The binder covers a largely helical surface of a bacterial DUF4145 domain-containing protein, where hydrophobic side chains lie among glutamates, and reaches onto the loop at the target's C-terminus.

Target sequence: MLNQPSPDFSLIIKDNEKTAAQALSDGQFVQTYLLVHSLIEALLRHFLQISDEKNISFDKLIQKYRVYLDQMGYTIPTFLDELTQFNRRRNRIVHQLWRKGHSYTNLQAEPAARGAVIMYSLLIEWLETYDPAITQIGFRLDEGI

The binder is an antibody Fv, numbered sequentially along each chain.

Starting design: VH: QVQLVQSGAEVKKPGSSVKVSCKASGGNFILLRFSWVRQAPGQGLEWMGSIYVINGTTNYAQKFQGRVTITADESTSTAYMELSSLRSEDTAVYYCARAYRRRLPHWGQGTLVTVSS VL: DIQMTQSPSSVSASVGDRVTITCRASQGVGKFLNWYQQKPGKAPKLLIYAANILHSGVPSRFSGSGSGTDFTLTISSLQPEDFATYYCQQTFDGSTFGQGTKVEIK

Predicted starting complex, target first:
Amino acid sequence: MLNQPSPDFSLIIKDNEKTAAQALSDGQFVQTYLLVHSLIEALLRHFLQISDEKNISFDKLIQKYRVYLDQMGYTIPTFLDELTQFNRRRNRIVHQLWRKGHSYTNLQAEPAARGAVIMYSLLIEWLETYDPAITQIGFRLDEGI
Amino acid sequence: QVQLVQSGAEVKKPGSSVKVSCKASGGNFILLRFSWVRQAPGQGLEWMGSIYVINGTTNYAQKFQGRVTITADESTSTAYMELSSLRSEDTAVYYCARAYRRRLPHWGQGTLVTVSS
Amino acid sequence: DIQMTQSPSSVSASVGDRVTITCRASQGVGKFLNWYQQKPGKAPKLLIYAANILHSGVPSRFSGSGSGTDFTLTISSLQPEDFATYYCQQTFDGSTFGQGTKVEIK
Repeated sequence: MLNQPSPDFSLIIKDNEKTAAQALSDGQFVQTYLLVHSLIEALLRHFLQISDEKNISFDKLIQKYRVYLDQMGYTIPTFLDELTQFNRRRNRIVHQLWRKGHSYTNLQAEPAARGAVIMYSLLIEWLETYDPAITQIGFRLDEGI
Repeated sequence: QVQLVQSGAEVKKPGSSVKVSCKASGGNFILLRFSWVRQAPGQGLEWMGSIYVINGTTNYAQKFQGRVTITADESTSTAYMELSSLRSEDTAVYYCARAYRRRLPHWGQGTLVTVSS
Repeated sequence: DIQMTQSPSSVSASVGDRVTITCRASQGVGKFLNWYQQKPGKAPKLLIYAANILHSGVPSRFSGSGSGTDFTLTISSLQPEDFATYYCQQTFDGSTFGQGTKVEIK
């Protein structure tokens, strides 16, 4: 049985999702990408029941997700390797900000930001199949509200 | 709620093309995904393809690959399906549906396309 | 493309009857299987997604089960409004509908 998240956790997810949707609409693609990356981390930590106090890298979370799926006999989604590239792209964006500035980096980030929203949707689709309660917490950006 | 309103019925000759529109209201159009499904008279449902509005990525059923083109226009909040090289067996009602997390919870009213010589 | 086969093609039943419809996939689709209800002249309505989860507003007499290749839709006590055609849909790889099962009044 999964632990119920605090009300603050659900409000934090909702705040980040609303801000990411607005950032996408406003052409703030760096902001969109970073917010969605944070949402994917929160989603993986929630699903894997990993405390927010535990210092685990994003790459380690991906590895733990793969191990969990294998141990449970669940289907391993093909996009799992794409999550590693997603994290590398986030790192590249952060470095570009101080090297090239926000305006240049933001223009280059548009395809990556749009792809991040798709990645978020794909992860939710797989997790909802095994934990239908996930939408009660939040993780609803792809509802198009 | 997301609402989908489709263009009106059409009569087409064999060999021509048809382009059906699906105007969406409610919700954030760029975050929406659409599927197109057709149904010939007295027959079952047939999935044709889908589009992610956010980046224009499409996926088509093998049967329609090469004849179908699915597009979306953010400025008008409208999705489109174009089917070319029409034949009499393409006579059907064509539905747009909003796809959400691998399911189709919202459907348009349908567009009858009749292909006759 | 993944083939979806429904059985039976039609069911003749009375109000109050238990109705069971099956759907078989040509390869495993996990739990990515939906059920729809369609009445003549109307667009389909989503009933069940992810094999066994009821869509919002769907009466509890509808239930779904299965995983992999074999799936079942059950109507526990048929009501007059349930006479319709039912379709399964796989959404694992692209999408494919079953050919439909017509539930008719006896």

All structures here, and all verdicts on whether a mutation helps, harms or preserves binding, are computed rather than measured.

## Mutant 1: VH I54->D

In the starting design, VH I54 of CDR-H2 rests against target R114, V117 and I118, and its backbone hydrogen-bonds to R114. The aspartate mutant scores far below the start, which remains the current lead. No reliable pose emerges, so its contacts are unknown, but burying a charge against V117 and I118 is probably costly.

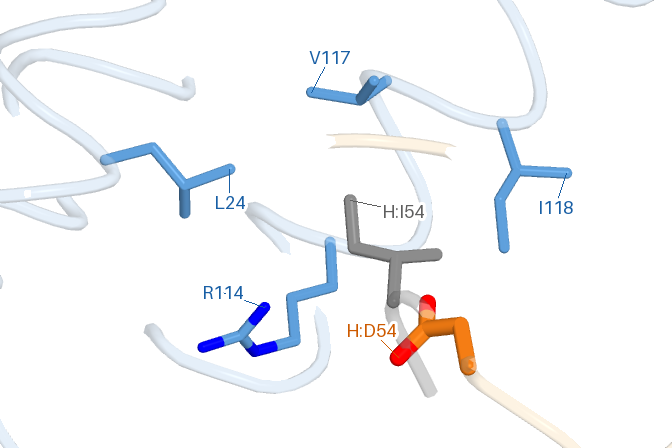
VH I54->D beside target L24, R114, V117 and I118, with the old side chain gray, the new one orange and target residues blue. These views use one predicted model apiece and draw its polar contacts as dashes; the text counts only contacts that most of the models share.

## Mutant 2: VH Y52->R

Nearby, VH Y52 lies against target I118. Arginine leaves predicted binding about the same and is not kept. It also touches I118, suggesting that its aliphatic stem can stand in for the ring.

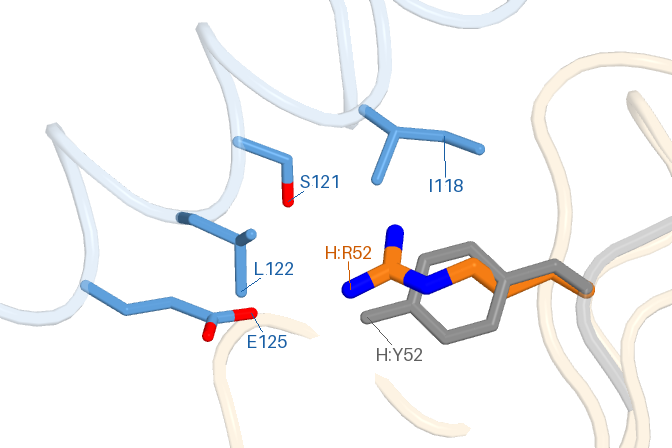
VH Y52->R with target I118, S121, L122 and E125.

## Mutant 3: VH R101->L

VH R101 in CDR-H3 contacts target I124 and E125, hydrogen-bonds to the F139 backbone and forms a salt bridge with D142. Leucine is predicted to strengthen binding, and this mutant becomes the current lead.

Leucine retains only the I124 and E125 contacts. Elsewhere, VH L31 gains target D142 and VH I54 gains target L24, while VH N28 leaves target G144 and VH Y100 loses its hydrogen bond to target E143. A nonpolar side chain may suit I124 better than an arginine whose polar bonds must repay the cost of shedding water.

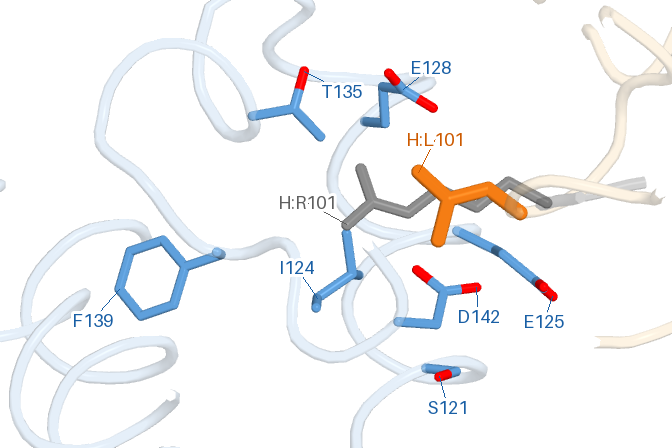
VH R101->L with target I124, E125, F139 and D142.

## Mutant 4: VH R33->S

In the current lead, VH R33 of CDR-H1 forms salt bridges with target E125 and D142. Serine scores below it, so arginine stays. The short, neutral side chain finds no lasting partner, and lost charge pairing is the likely penalty.

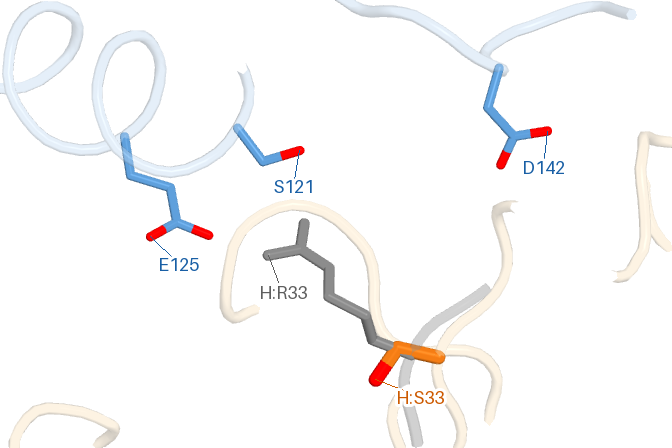
VH R33->S with target S121, E125 and D142.

## Mutant 5: VL G30->P

VL G30 in CDR-L1 has no persistent contact with the target. With proline, the design scores above the current lead and replaces it. The ring meets target T75 and W126, adding nonpolar contact and perhaps stiffening the loop.

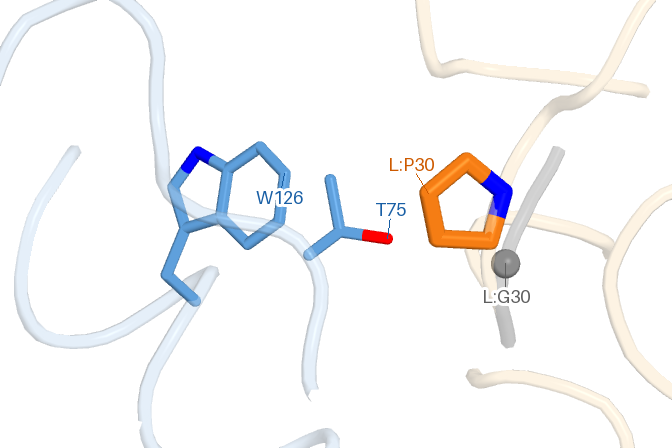
VL G30->P with target T75 and W126.

## Mutant 6: VL F32->Y

In the same loop, VL F32 sits against target E125, W126 and T129. Tyrosine is predicted to weaken binding greatly and is dropped. It keeps only T129, although VH N28, L31 and N55 gain contacts with target S25, L141 and I118, respectively. The added hydroxyl may be hard to accommodate here.

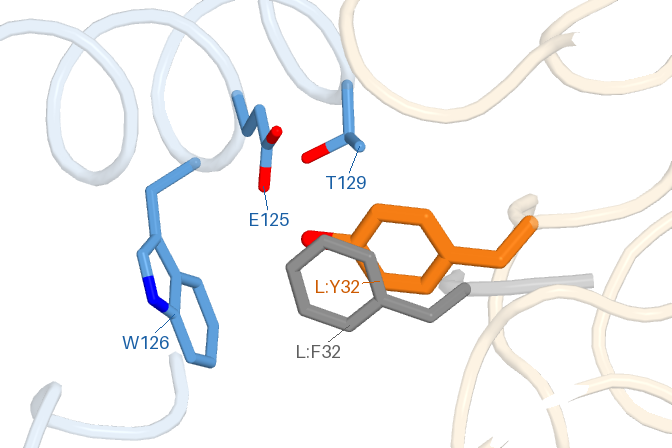
VL F32->Y with target E125, W126 and T129.

## Mutant 7: VH L101->M

VH L101 touches target I124 and E125. The methionine mutant scores below the current lead, and leucine is retained. Methionine reaches the same two residues, while VH R98 loses a hydrogen bond to the target D142 backbone. A flexible, unbranched chain may fit less snugly than leucine.

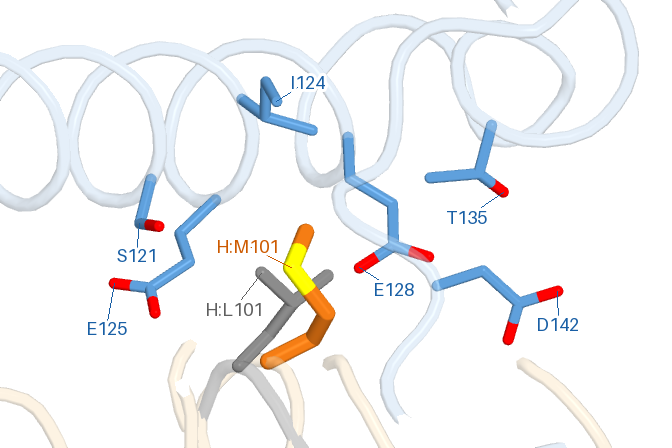
VH L101->M with target I124, E125 and D142.

## Mutant 8: VH I30->M

VH I30 in CDR-H1 only grazes target L24 and R114. Methionine scores about level with it and is not adopted. The new side chain settles against R114, and VH L31 gains target L141. VH R98 trades its hydrogen bond with target D142 for a salt bridge, and VH Y100 leaves target E143. These shifts may cancel out.

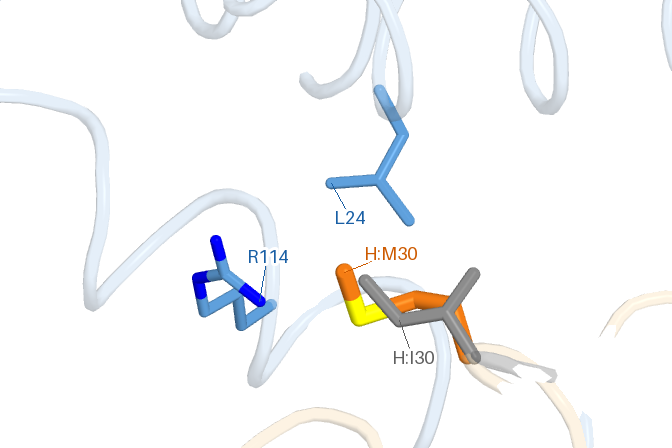
VH I30->M with target L24 and R114.

## Mutant 9: VH R103->T

VH R103 in CDR-H3 forms a salt bridge with target E128. Predicted binding weakens with threonine, so the current lead stands. Threonine makes no stable contact, while VH R98 switches to a salt bridge with target D142 and VH Y100 moves from target E143 to I145. Neither shift seems to make up for the lost charge pair.

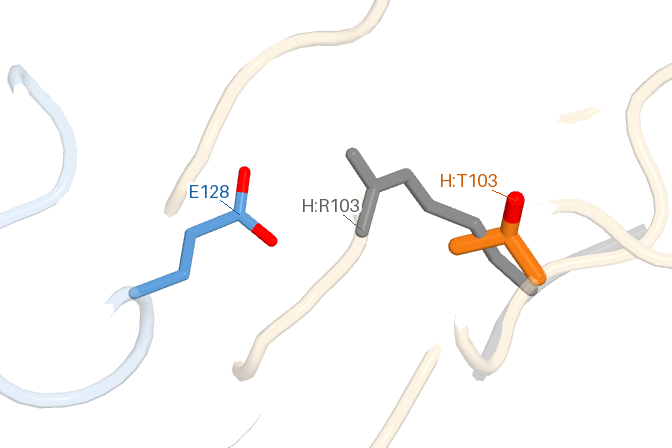
VH R103->T with target E128.

## Mutant 10: VH I54->V

VH I54 now contacts target L24 as well as R114, V117 and I118. Valine scores above isoleucine and is carried into the current lead.

It gives up L24 but keeps the other contacts and the backbone hydrogen bond to R114. VH N55 also reaches R114, VH Y100 moves from target E143 to I145, and VH R98 loses its hydrogen bond to the target D142 backbone. Still nonpolar but one carbon smaller, valine may let the loop seat more comfortably.

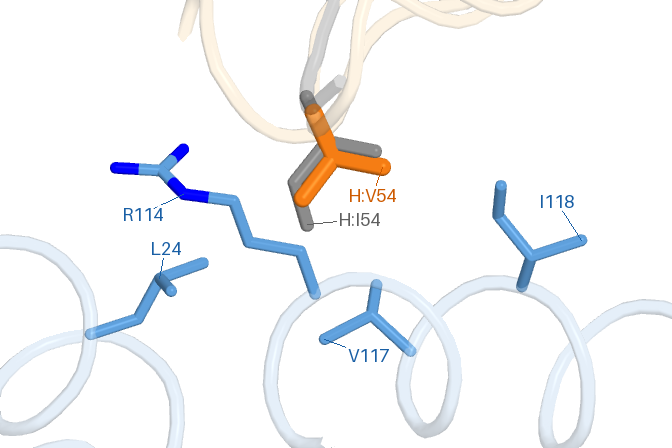
VH I54->V with target L24, R114, V117 and I118.

## Mutant 11: VH L101->A

VH L101 still spans target I124 and E125. Trimming it to alanine is predicted to weaken binding, and leucine stays. Alanine touches only E125. VH R33 gains a salt bridge to that glutamate, VH Y100 returns from target I145 to E143, and VL K31 loses target T129. A methyl group is probably too small to cover I124.

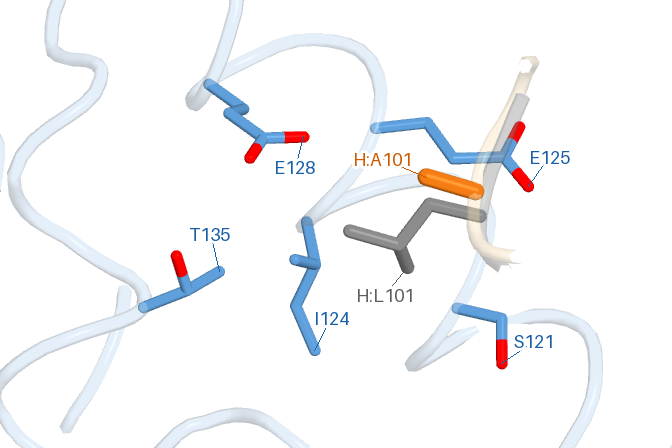
VH L101->A with target S121, I124, E125 and E128.

## Mutant 12: VL F32->Y

With VH V54 in place, VL F32 contacts target W126 and T129. Tyrosine scores far below the current lead and is again discarded. This time both contacts survive, so they do not explain the result. Burying a hydroxyl without a partner could account for both tyrosine mutants.

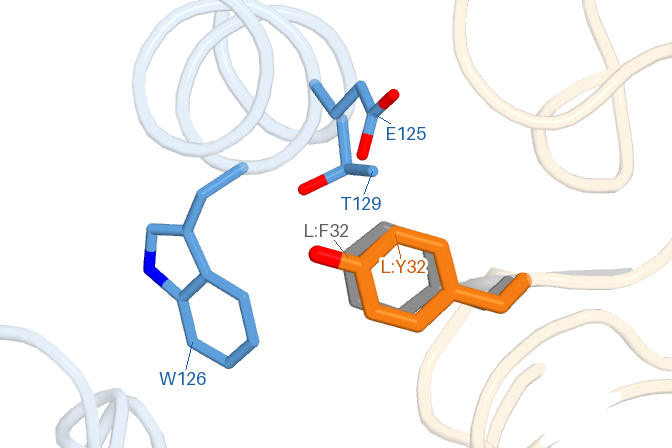
VL F32->Y beside target E125, W126 and T129.

## Mutant 13: VH R102->N

VH R102 in CDR-H3 lies along target E125 and forms a salt bridge with it. Asparagine makes little difference to predicted binding and is not taken forward. It stays against E125, with a backbone hydrogen bond that may offset the lost bridge. VL F32 also gains E125, while VH Y100 loses target I145.

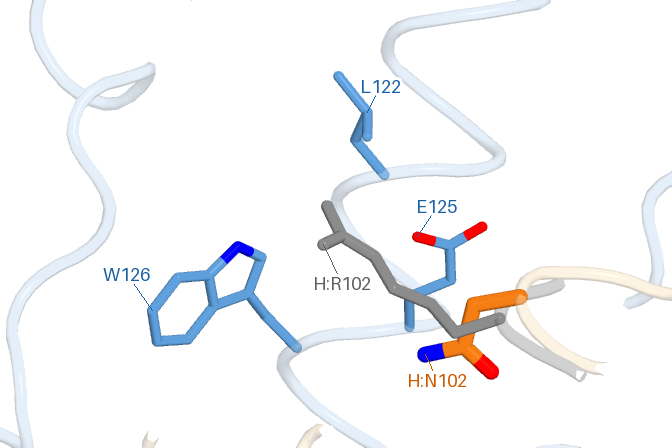
VH R102->N with target L122, E125 and W126.

## Mutant 14: VL Y49->F

The framework residue VL Y49 just brushes target E128. Phenylalanine scores on a par with it, leaving the current lead unchanged. The ring makes fuller contact with E128, and VH Y100 loses target I145. The hydroxyl appears dispensable.

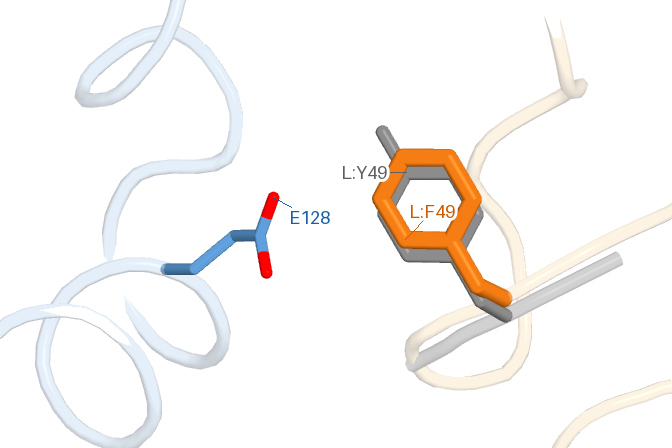
VL Y49->F with target E128.

## The resulting interface

The best design overall carries VH I54->V / VH R101->L / VL G30->P. It scores far above the start, and its interface is predicted with confidence.

Final design: VH: QVQLVQSGAEVKKPGSSVKVSCKASGGNFILLRFSWVRQAPGQGLEWMGSIYVVNGTTNYAQKFQGRVTITADESTSTAYMELSSLRSEDTAVYYCARAYLRRLPHWGQGTLVTVSS VL: DIQMTQSPSSVSASVGDRVTITCRASQGVPKFLNWYQQKPGKAPKLLIYAANILHSGVPSRFSGSGSGTDFTLTISSLQPEDFATYYCQQTFDGSTFGQGTKVEIK

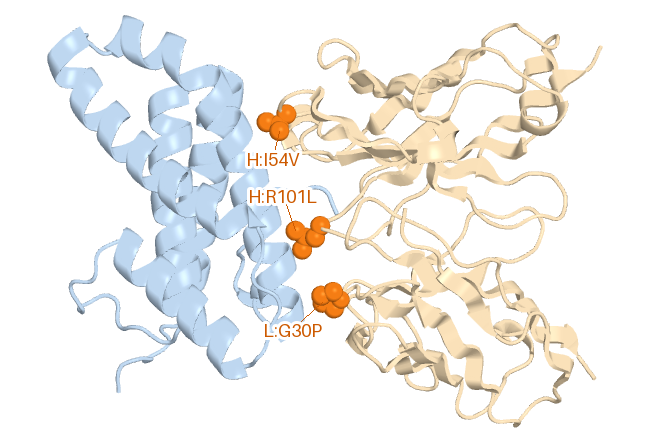
The final complex, with the target pale blue, the binder pale orange and side chains that differ from the start as orange spheres.

On this target, the predictions favor closely fitted nonpolar side chains at three sites. These are valine at VH 54 against target V117 and I118, leucine at VH 101 against target I124, and proline at VL 30 with phenylalanine at VL 32 across target T75, W126 and T129.

For the acidic residues, they favor arginine at VH 103, opposite target E128, and at VH 33, although the latter shows no steady contact in the final model. VH 30, 52 and 102 and VL 49 each tolerate the one alternative tried. The predictions disfavor methionine or alanine at VH 101 and small polar residues at VH 33 or 103, and weigh most heavily against aspartate at VH 54 and tyrosine at VL 32.